The chemical problem on this face of ribosomal RNA small subunit methyltransferase G, from Thermoanaerobacteraceae, is that exposed hydrophobic side chains sit among glutamates and lysines. A binder has to cover greasy surface while accommodating charges that prefer water. Here the binder is a 74-residue minibinder that meets the target with its second and third helices.

Target sequence: MKQKSIEMLVQGASSLGITLEMFHVEHFQKFYSLLLEWNQKMNLTAITEEEEVVIKHFLDSLSVIKSGKIKGGEKVIDIGTGAGFPGIPLKIVFPEIGLTLLEASKKKVNFLNFLSQVLLFEGIEVIHGRAEELGKVERFREKFDIATARAVAPLNILLEYAVPFVRVGGHFIAMKGRDIEEVYQCKNALEELKCEIEDVIEVRLPFSDILHHLIVVKKVDVLPSKYPRREKAIRTKPL

Starting binder: SAPAEVAQFEREVRQVERELAGEGVLSPLLREILDYMIRTVARLLAGRSAETRERRLAQARRTLRALAEEARAQ

Folding the sequences together gives this model.
């Protein structure tokens, strides 16, 4: 990465309340180089310009820390992680979290496994699978302190995919864009899924006019066994 | 000690690097990863207990072997 992009990463993280050490920067630089190398062979990301990757991937991912839910040592699942966002940036900064990366694409899983090996991460697991299938599996169901998702799907759909992984008293953090009107229309999903919106945090991405939101959802009771439903039901008849 | 363990790991990496180069399977990307791995191990061992250093060093050695095996398979 160019010196200017490194400075943007460090200064941008600082504005989010994160002090990056040189070894964090080295991890981000290696992540960037491997991301671009593998992106030539598969579609990991449409965003490849260096400063845009810093803003729209690295700093966007680190903004999850503004939720106040990650202190170090939590069990975190990143649902539909793609090329590792937000999971890998969070793991770089909080190496003590137990991170599970859930991804349905085998090609992306192969990238994530290679990346995790090169970065010498401890306490990381990459799972090839679908959220609505794995959310029923005892070793994953209601076992995580925190679930994250960065996806364009409506919040009620994201809730059904993510909340099954969250322990009672834990949190789901949905990374949403500028428009959050849907948040106020999820009452049925929240009731059915035994959760409530604890906070809505506005985030301006550093060095940009991009306004994003973190929807902080708390799991308040044990999830009924009928959830998550099959993919078709979730997609075509959302709660 | 952490400095001595890092120096030994670096010798191990350079030996693997020479072997892969002699076999014609050392790519520029793999060379960069190996250099990065030495720096990362130095950081991961610094100031840590003997137990933590031993665990992390064992992981780094497993990764080194996996990278070498993968290079030879291609």
């Amino acid at each position: 990465m160019k010196q200017k992009s490194i400075e943007m990463l460090v200064q941008g993280a600082s504005s989010l309340g994160i002090t990056l050490e040189m070894f964090h920067v080295e991890h981000f630089q290696k992540f960037y180089s491997l991301l671009l190398e593998w992106n030539q062979k598969m579609n990991l990301t449409a965003i490849t310009e260096e400063e845009e990757v810093v803003i729209k991937h690295f700093l966007d991912s680190l903004s999850v820390i503004k939720s106040g839910k990650i202190k170090g040592g939590e069990k975190v699942i990143d649902i539909g992680t793609g090329a590792g966002f937000p999971g890998i940036p969070l793991k770089i900064v909080f190496p003590e979290i137990g991170l599970t990366l859930l991804e349905a694409s085998k090609k992306k899983v192969n990238f994530l496994n290679f990346l995790s090996q090169v970065l010498l991460f401890e306490g990381i697991e990459v799972i090839h699978g679908r959220a609505e299938e794995l959310g029923k599996v005892e070793r994953f169901r209601e076992k995580f302190d925190i679930a994250t998702a960065r996806a364009v799907a409506p919040l009620n759909i994201l809730l059904e995919y993510a909340v099954p992984f969250v322990r009672v008293g834990g949190h789901f953090i949905a990374m949403k864009g500028r428009d959050i009107e849907e948040v106020y229309q999820c009452k049925n999903a929240l009731e059915e899924l035994k959760c409530e919106i604890e906070d809505v945090i506005e985030v301006r991405l550093p060095f940009s006019d991009i306004l994003h939101h973190l929807i902080v959802v708390k799991k308040v009771d044990v999830l009924p066994s009928k959830y998550p439903r099959r993919e078709k039901a979730i997609r075509t008849k959302p709660l | 000690s952490a400095p001595a363990e890092v120096a030994q790991f670096e010798r191990e990496v350079r030996q693997v690097e020479r072997e892969l180069a002699g076999e014609g399977v050392l790519s520029p990307l793999l060379r960069e990863i190996l250099d990065y791995m030495i720096r990362t191990v130095a950081r991961l061992l610094a100031g840590r207990s003997a137990e933590t250093r031993e665990r992390r060093l064992a992981q780094a050695r497993r990764t080194l072997r996996a990278l070498a095996e993968e290079a030879r398979a291609q």

All structures and binding changes below are computed, with nothing measured at the bench. Each mutant is built on the running best and compared with it.

## Mutant 1: R39N

The predicted verdict on R39N is that it destabilizes binding. Arg39, on binder helix 2, forms a salt bridge with target Glu26, whereas the shorter, neutral asparagine finds no lasting partner. Losing that interaction is the likely cost, and the starting design remains the running best.

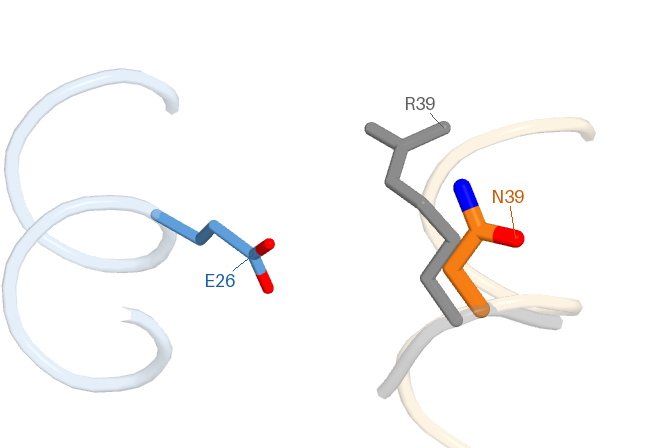
R39N beside target Glu26, with the old side chain in gray, the new one in orange and the target in blue. Here and below, any dashes link polar atoms that lie close in one sampled model; the description keeps to bonds found in a majority of the models.

## Mutant 2: Y36F

From what the model says, Y36F likely enhances binding. Tyr36 on helix 2 lies against target Glu26, His27, Lys30, Val118 and Leu119, and hydrogen bonds to His27. Phenylalanine keeps these neighbors without the hydrogen bond, which suggests that the hydroxyl does not repay the cost of leaving water. Y36F is carried forward.

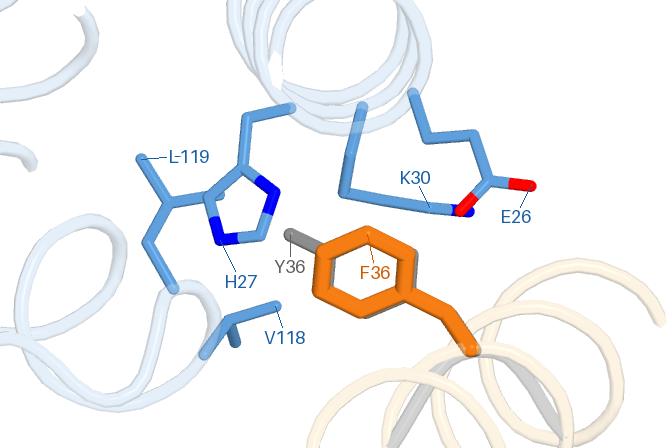
Y36F among target Glu26, His27, Lys30, Val118 and Leu119.

## Mutant 3: Q59W

Q59W is predicted to make a much worse binder. Gln59 on helix 3 touches target Leu120 and hydrogen bonds to the backbone of Phe121. Tryptophan spreads along that loop as far as Glu122 but gives up the bond. Binder Phe36 also loses target Val118, and binder Ala60 loses Leu120, so the bulky ring may disturb the wider fit.

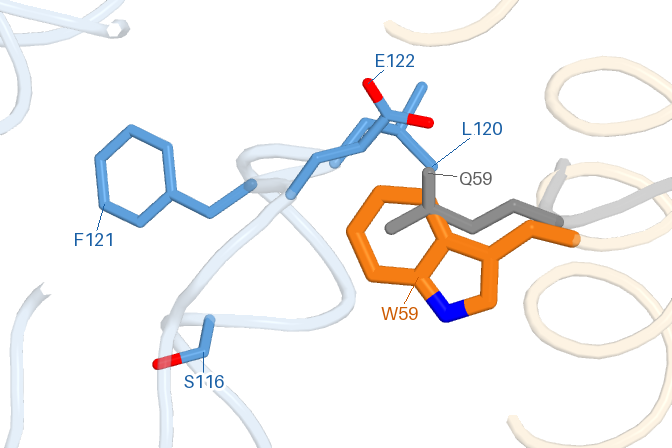
Q59W near target Leu120, Phe121 and Glu122.

## Mutant 4: A60W

The A60W swap badly hurts modelled binding. Ala60 on helix 3 rests against target Leu120. Tryptophan keeps that contact and adds a hydrogen bond to the target's Val118 backbone, but binder Thr40 and Thr63 come off Leu120, and Gln59 loses its backbone bond. There seems to be too little room here for an indole.

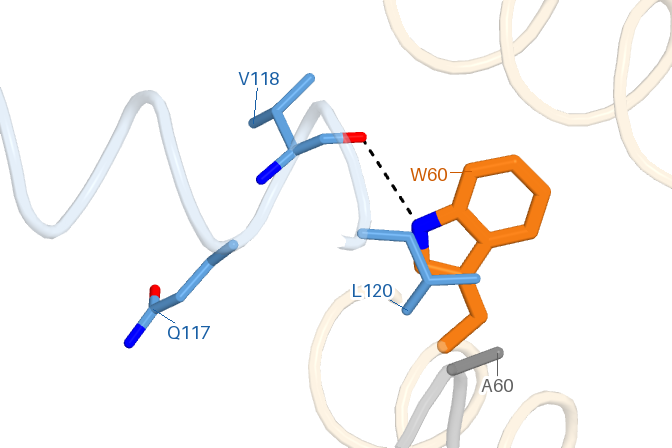
A60W beside target Gln117, Val118 and Leu120.

## Mutant 5: F36I

For F36I, the computed verdict is strongly destabilizing for binding. With isoleucine replacing the ring on helix 2, the binder cannot be placed reliably, so there are no new contacts to interpret. A short, beta-branched side chain may simply be a poor substitute for a broad, flat one.

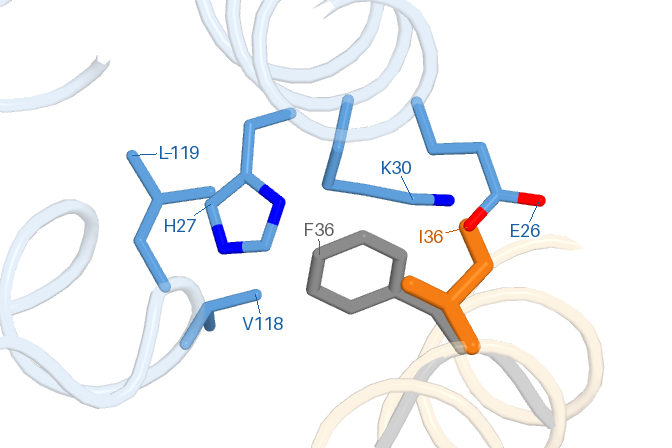
F36I laid onto the earlier design's pose, with target Glu26, His27, Lys30, Val118 and Leu119.

## Mutant 6: F36L

Going by the model, F36L likely diminishes binding a great deal. Leucine still meets target Glu26, His27 and Lys30, but no longer reaches Val118 or Leu119. Hydrophobicity alone appears insufficient, since the ring spans two target helices and leucine touches only one. Phe36 stays.

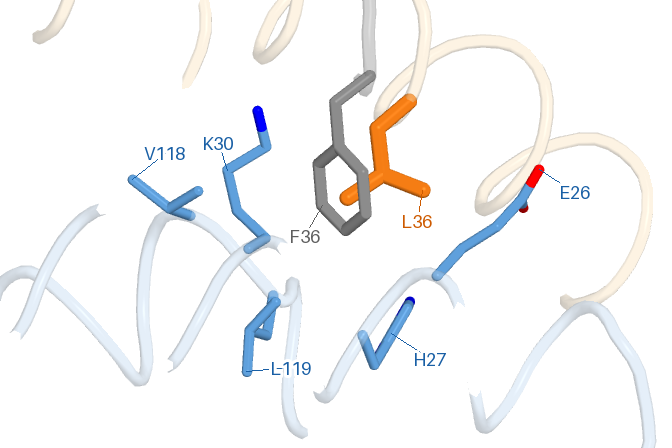
F36L with target Glu26, His27, Lys30, Val118 and Leu119.

## Mutant 7: E70H

E70H probably gives a better binder, according to the prediction. Glu70 on helix 3 touches target Phe114, and histidine adds Trp38. A ring plausibly suits this aromatic patch better than a carboxylate does. Binder Thr63 and Gln74 also gain hydrogen bonds to the target's Gln117 backbone and Lys41, respectively, although some packing on target Leu34 and Leu120 goes. E70H joins the running best.

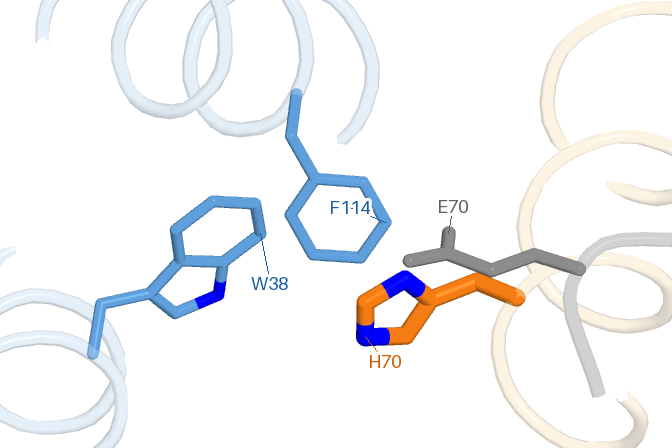
E70H beside target Trp38 and Phe114.

## Mutant 8: M37L+A66M

The M37L+A66M change helps predicted binding. On helix 2, Met37 only grazes target Leu120, while leucine settles against it. On helix 3, Ala66 hardly reaches target Gln117, while methionine lies along both Gln117 and Phe114. Binder Gln59 and Ala60 regain Leu120, though Ile33 loses target Val118. Both swaps appear to fill gaps, but neither is tested alone, so the credit belongs to the pair. Both are carried forward.

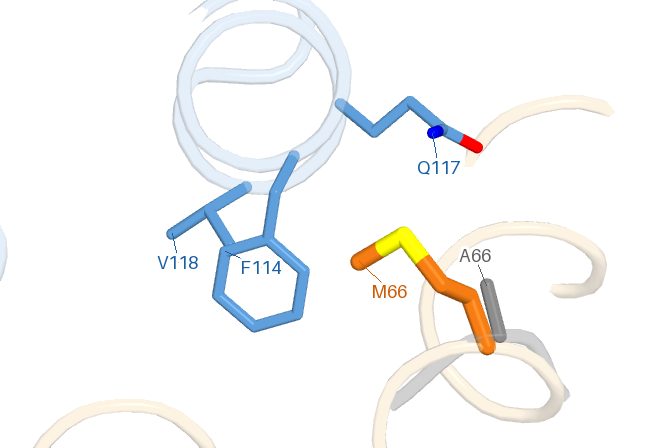
A66M with target Phe114, Gln117 and Val118.

## Mutant 9: F36K

F36K comes out as severely destabilizing for binding in the model. Of the target residues around the helix 2 ring, lysine retains only Lys30. The likely trouble is the lost packing, perhaps compounded by putting one positive charge beside another.

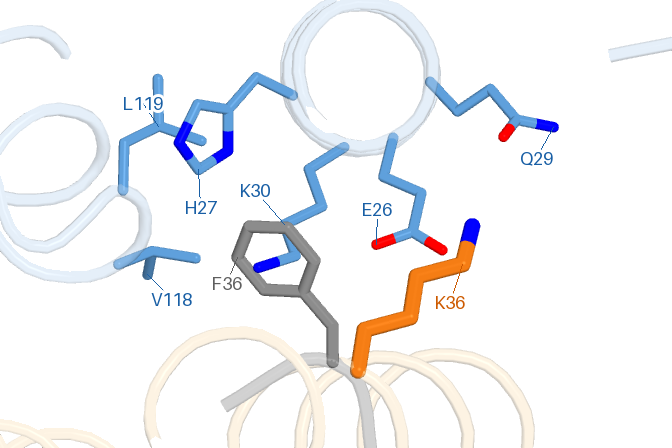
F36K among target Glu26, His27, Lys30, Val118 and Leu119.

## Mutant 10: F36G+T63I

The model suggests that F36G+T63I greatly diminishes binding. Glycine leaves only a glancing contact with target Lys30. On helix 3, isoleucine keeps threonine's packing against target Gln117 and Leu120 but cannot make its hydrogen bond to the Gln117 backbone. The other swaps at binder position 36 make the missing ring a strong suspect, although the share due to T63I is unknown.

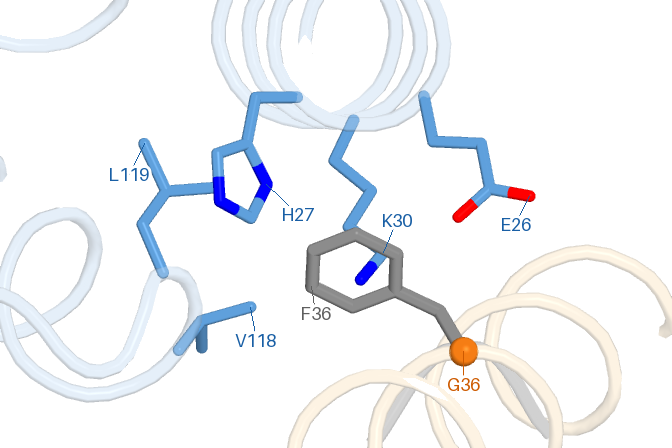
F36G with target Glu26, His27, Lys30, Val118 and Leu119.

## Mutant 11: R39S+H70F

R39S+H70F is probably a neutral change for predicted binding. Serine gives up the salt bridge to target Glu26, but also removes a positive charge close to target Lys30. Phenylalanine covers target Trp38 and Phe114, as histidine does. Given the R39N result, a loss at one position might be offset at the other, but the pair cannot establish that. The running best is unchanged.

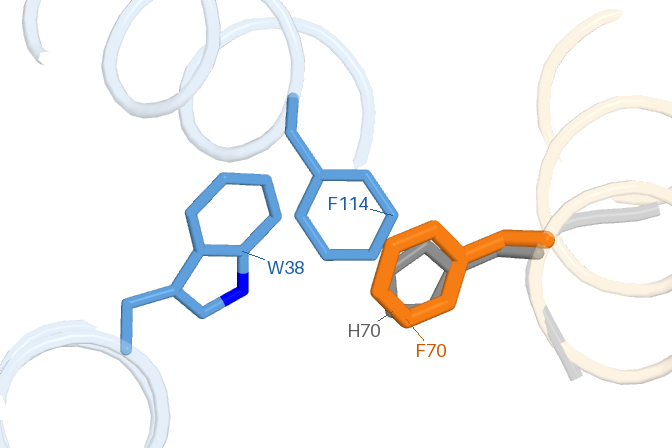
H70F beside target Trp38 and Phe114.

## Mutant 12: T40V+T63M

The T40V+T63M change is expected to hurt binding severely. Both positions keep their packing and extend it, Val40 on helix 2 to target Phe23 and Met63 on helix 3 to target Val118. However, the hydrogen bond to the target's Gln117 backbone disappears, binder His70 loses target Trp38, and binder Ile33 loses target Leu34. The extra local contact may come at the expense of overall seating.

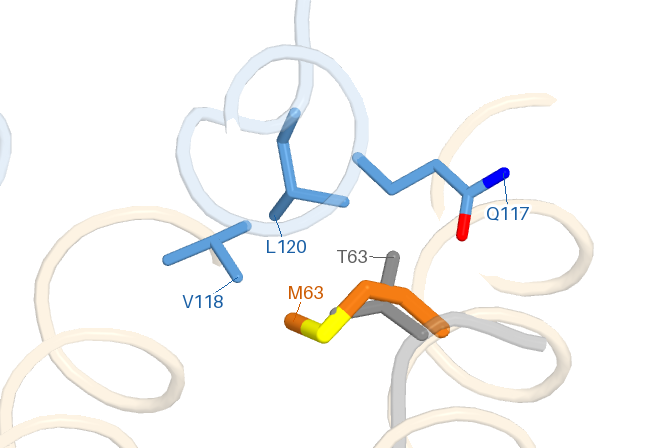
T63M near target Gln117, Val118 and Leu120.

## Mutant 13: L44R+H70R

The modelled verdict on L44R+H70R is neutral for binding. Arg44 on helix 2 keeps leucine's contact with target Leu120, adding a hydrogen bond to its backbone and a salt bridge to Glu122. Arg70 still lies against target Trp38 and Phe114. Losses elsewhere, including binder Phe36's contact with target Val118, may cancel the polar gains. Neither swap is kept.

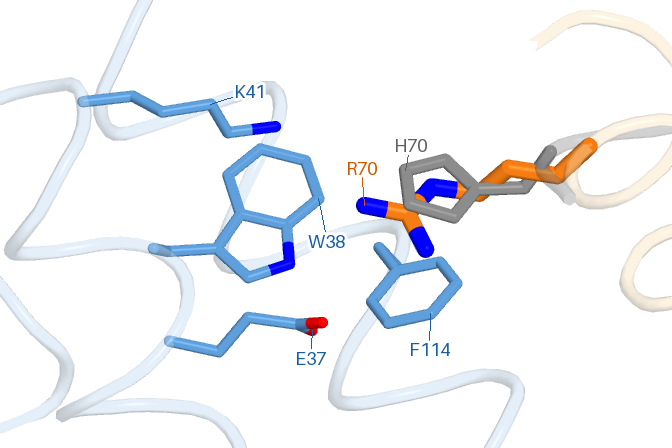
H70R with target Glu37, Trp38, Lys41 and Phe114.

## Mutant 14: R43F+M66Q

By the model's account, R43F+M66Q likely weakens binding. Position 43 on helix 2 touches target Phe23 with either side chain, while Gln66 keeps target Gln117 but loses Phe114. Removing methionine from that aromatic surface is a reasonable explanation, though R43F could contribute too.

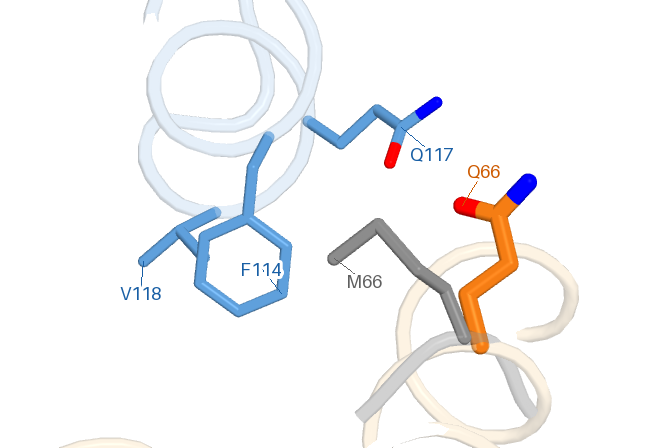
M66Q near target Phe114, Gln117 and Val118.

## Mutant 15: R48Q

R48Q is predicted to bind about as well as the running best. Position 48 sits in a binder loop, where neither side chain makes sustained contact with the target. A few contacts shift around target Leu120 without apparent net effect, and Arg48 stays.

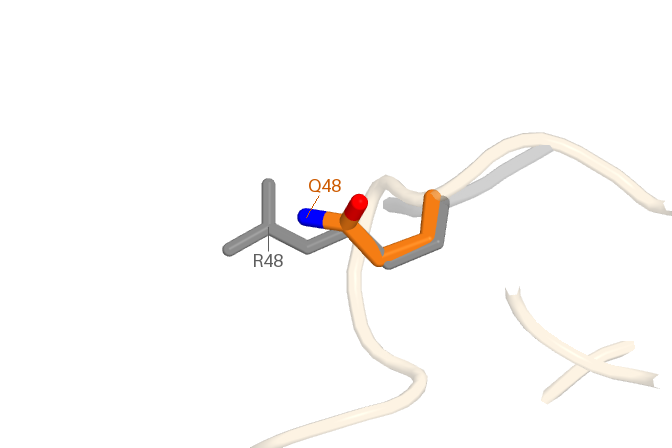
R48Q, with no target residue close enough to be drawn.

## Mutant 16: I33E+R39Y

The I33E+R39Y change sharply hurts computed binding. On helix 2, Glu33 trades isoleucine's packing on target Leu34 for a salt bridge to Lys30, and lands near the target's negatively charged Glu37. Tyr39 touches target Glu26 but cannot pair with its charge, and binder Phe36 loses target His27. The new salt bridge apparently cannot cover these combined costs.

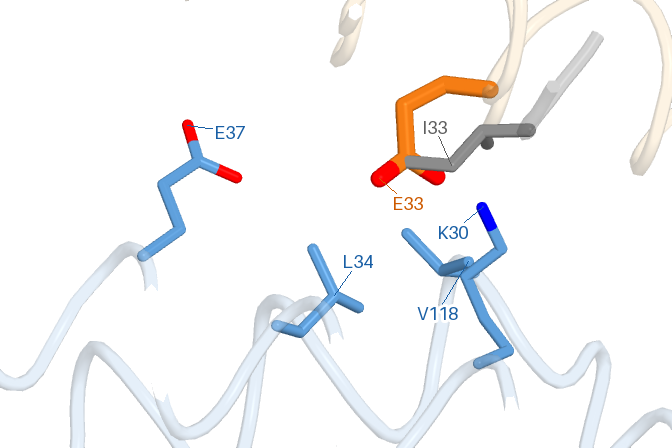
I33E among target Lys30, Leu34, Glu37 and Val118.

## What this target wants

The best design overall is mutant 8, which carries Y36F+M37L+A66M+E70H and is predicted to bind far better than the start, with a confidently modelled interface.

Final binder: SAPAEVAQFEREVRQVERELAGEGVLSPLLREILDFLIRTVARLLAGRSAETRERRLAQARRTLRMLAEHARAQ

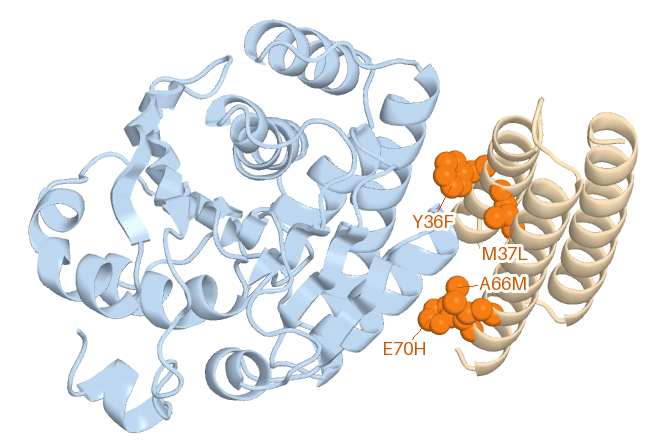
The final complex, with the target in pale blue, the binder in pale orange and the side chains that differ from the start as orange spheres.

The predictions most clearly favor phenylalanine at binder position 36, bridging from target Glu26, His27 and Lys30 to Val118 and Leu119. Tyrosine ranks lower, and leucine, isoleucine and lysine rank far lower.

Around target Leu120, they favor a close fit from binder Leu37, Thr40, Leu44, Gln59, Ala60 and Thr63, with Gln59 and Thr63 also hydrogen bonding to the target backbone. At the target's aromatic patch, they favor a side chain at binder position 70 that reaches both Trp38 and Phe114. Histidine does so, and phenylalanine and arginine are tolerated in paired swaps. Binder Met66, favored together with Leu37, extends the coverage of Phe114.

At the rim, binder Arg39 pairs with target Glu26, and binder Arg55 and Arg56 pair with target Glu122, although an added salt bridge does not guarantee a predicted gain. The models argue against removing the ring at binder position 36 or putting tryptophan at 59 or 60. More tentatively, because the evidence comes from paired swaps, they disfavor a negative charge at 33 and a larger hydrophobic residue in place of Thr63.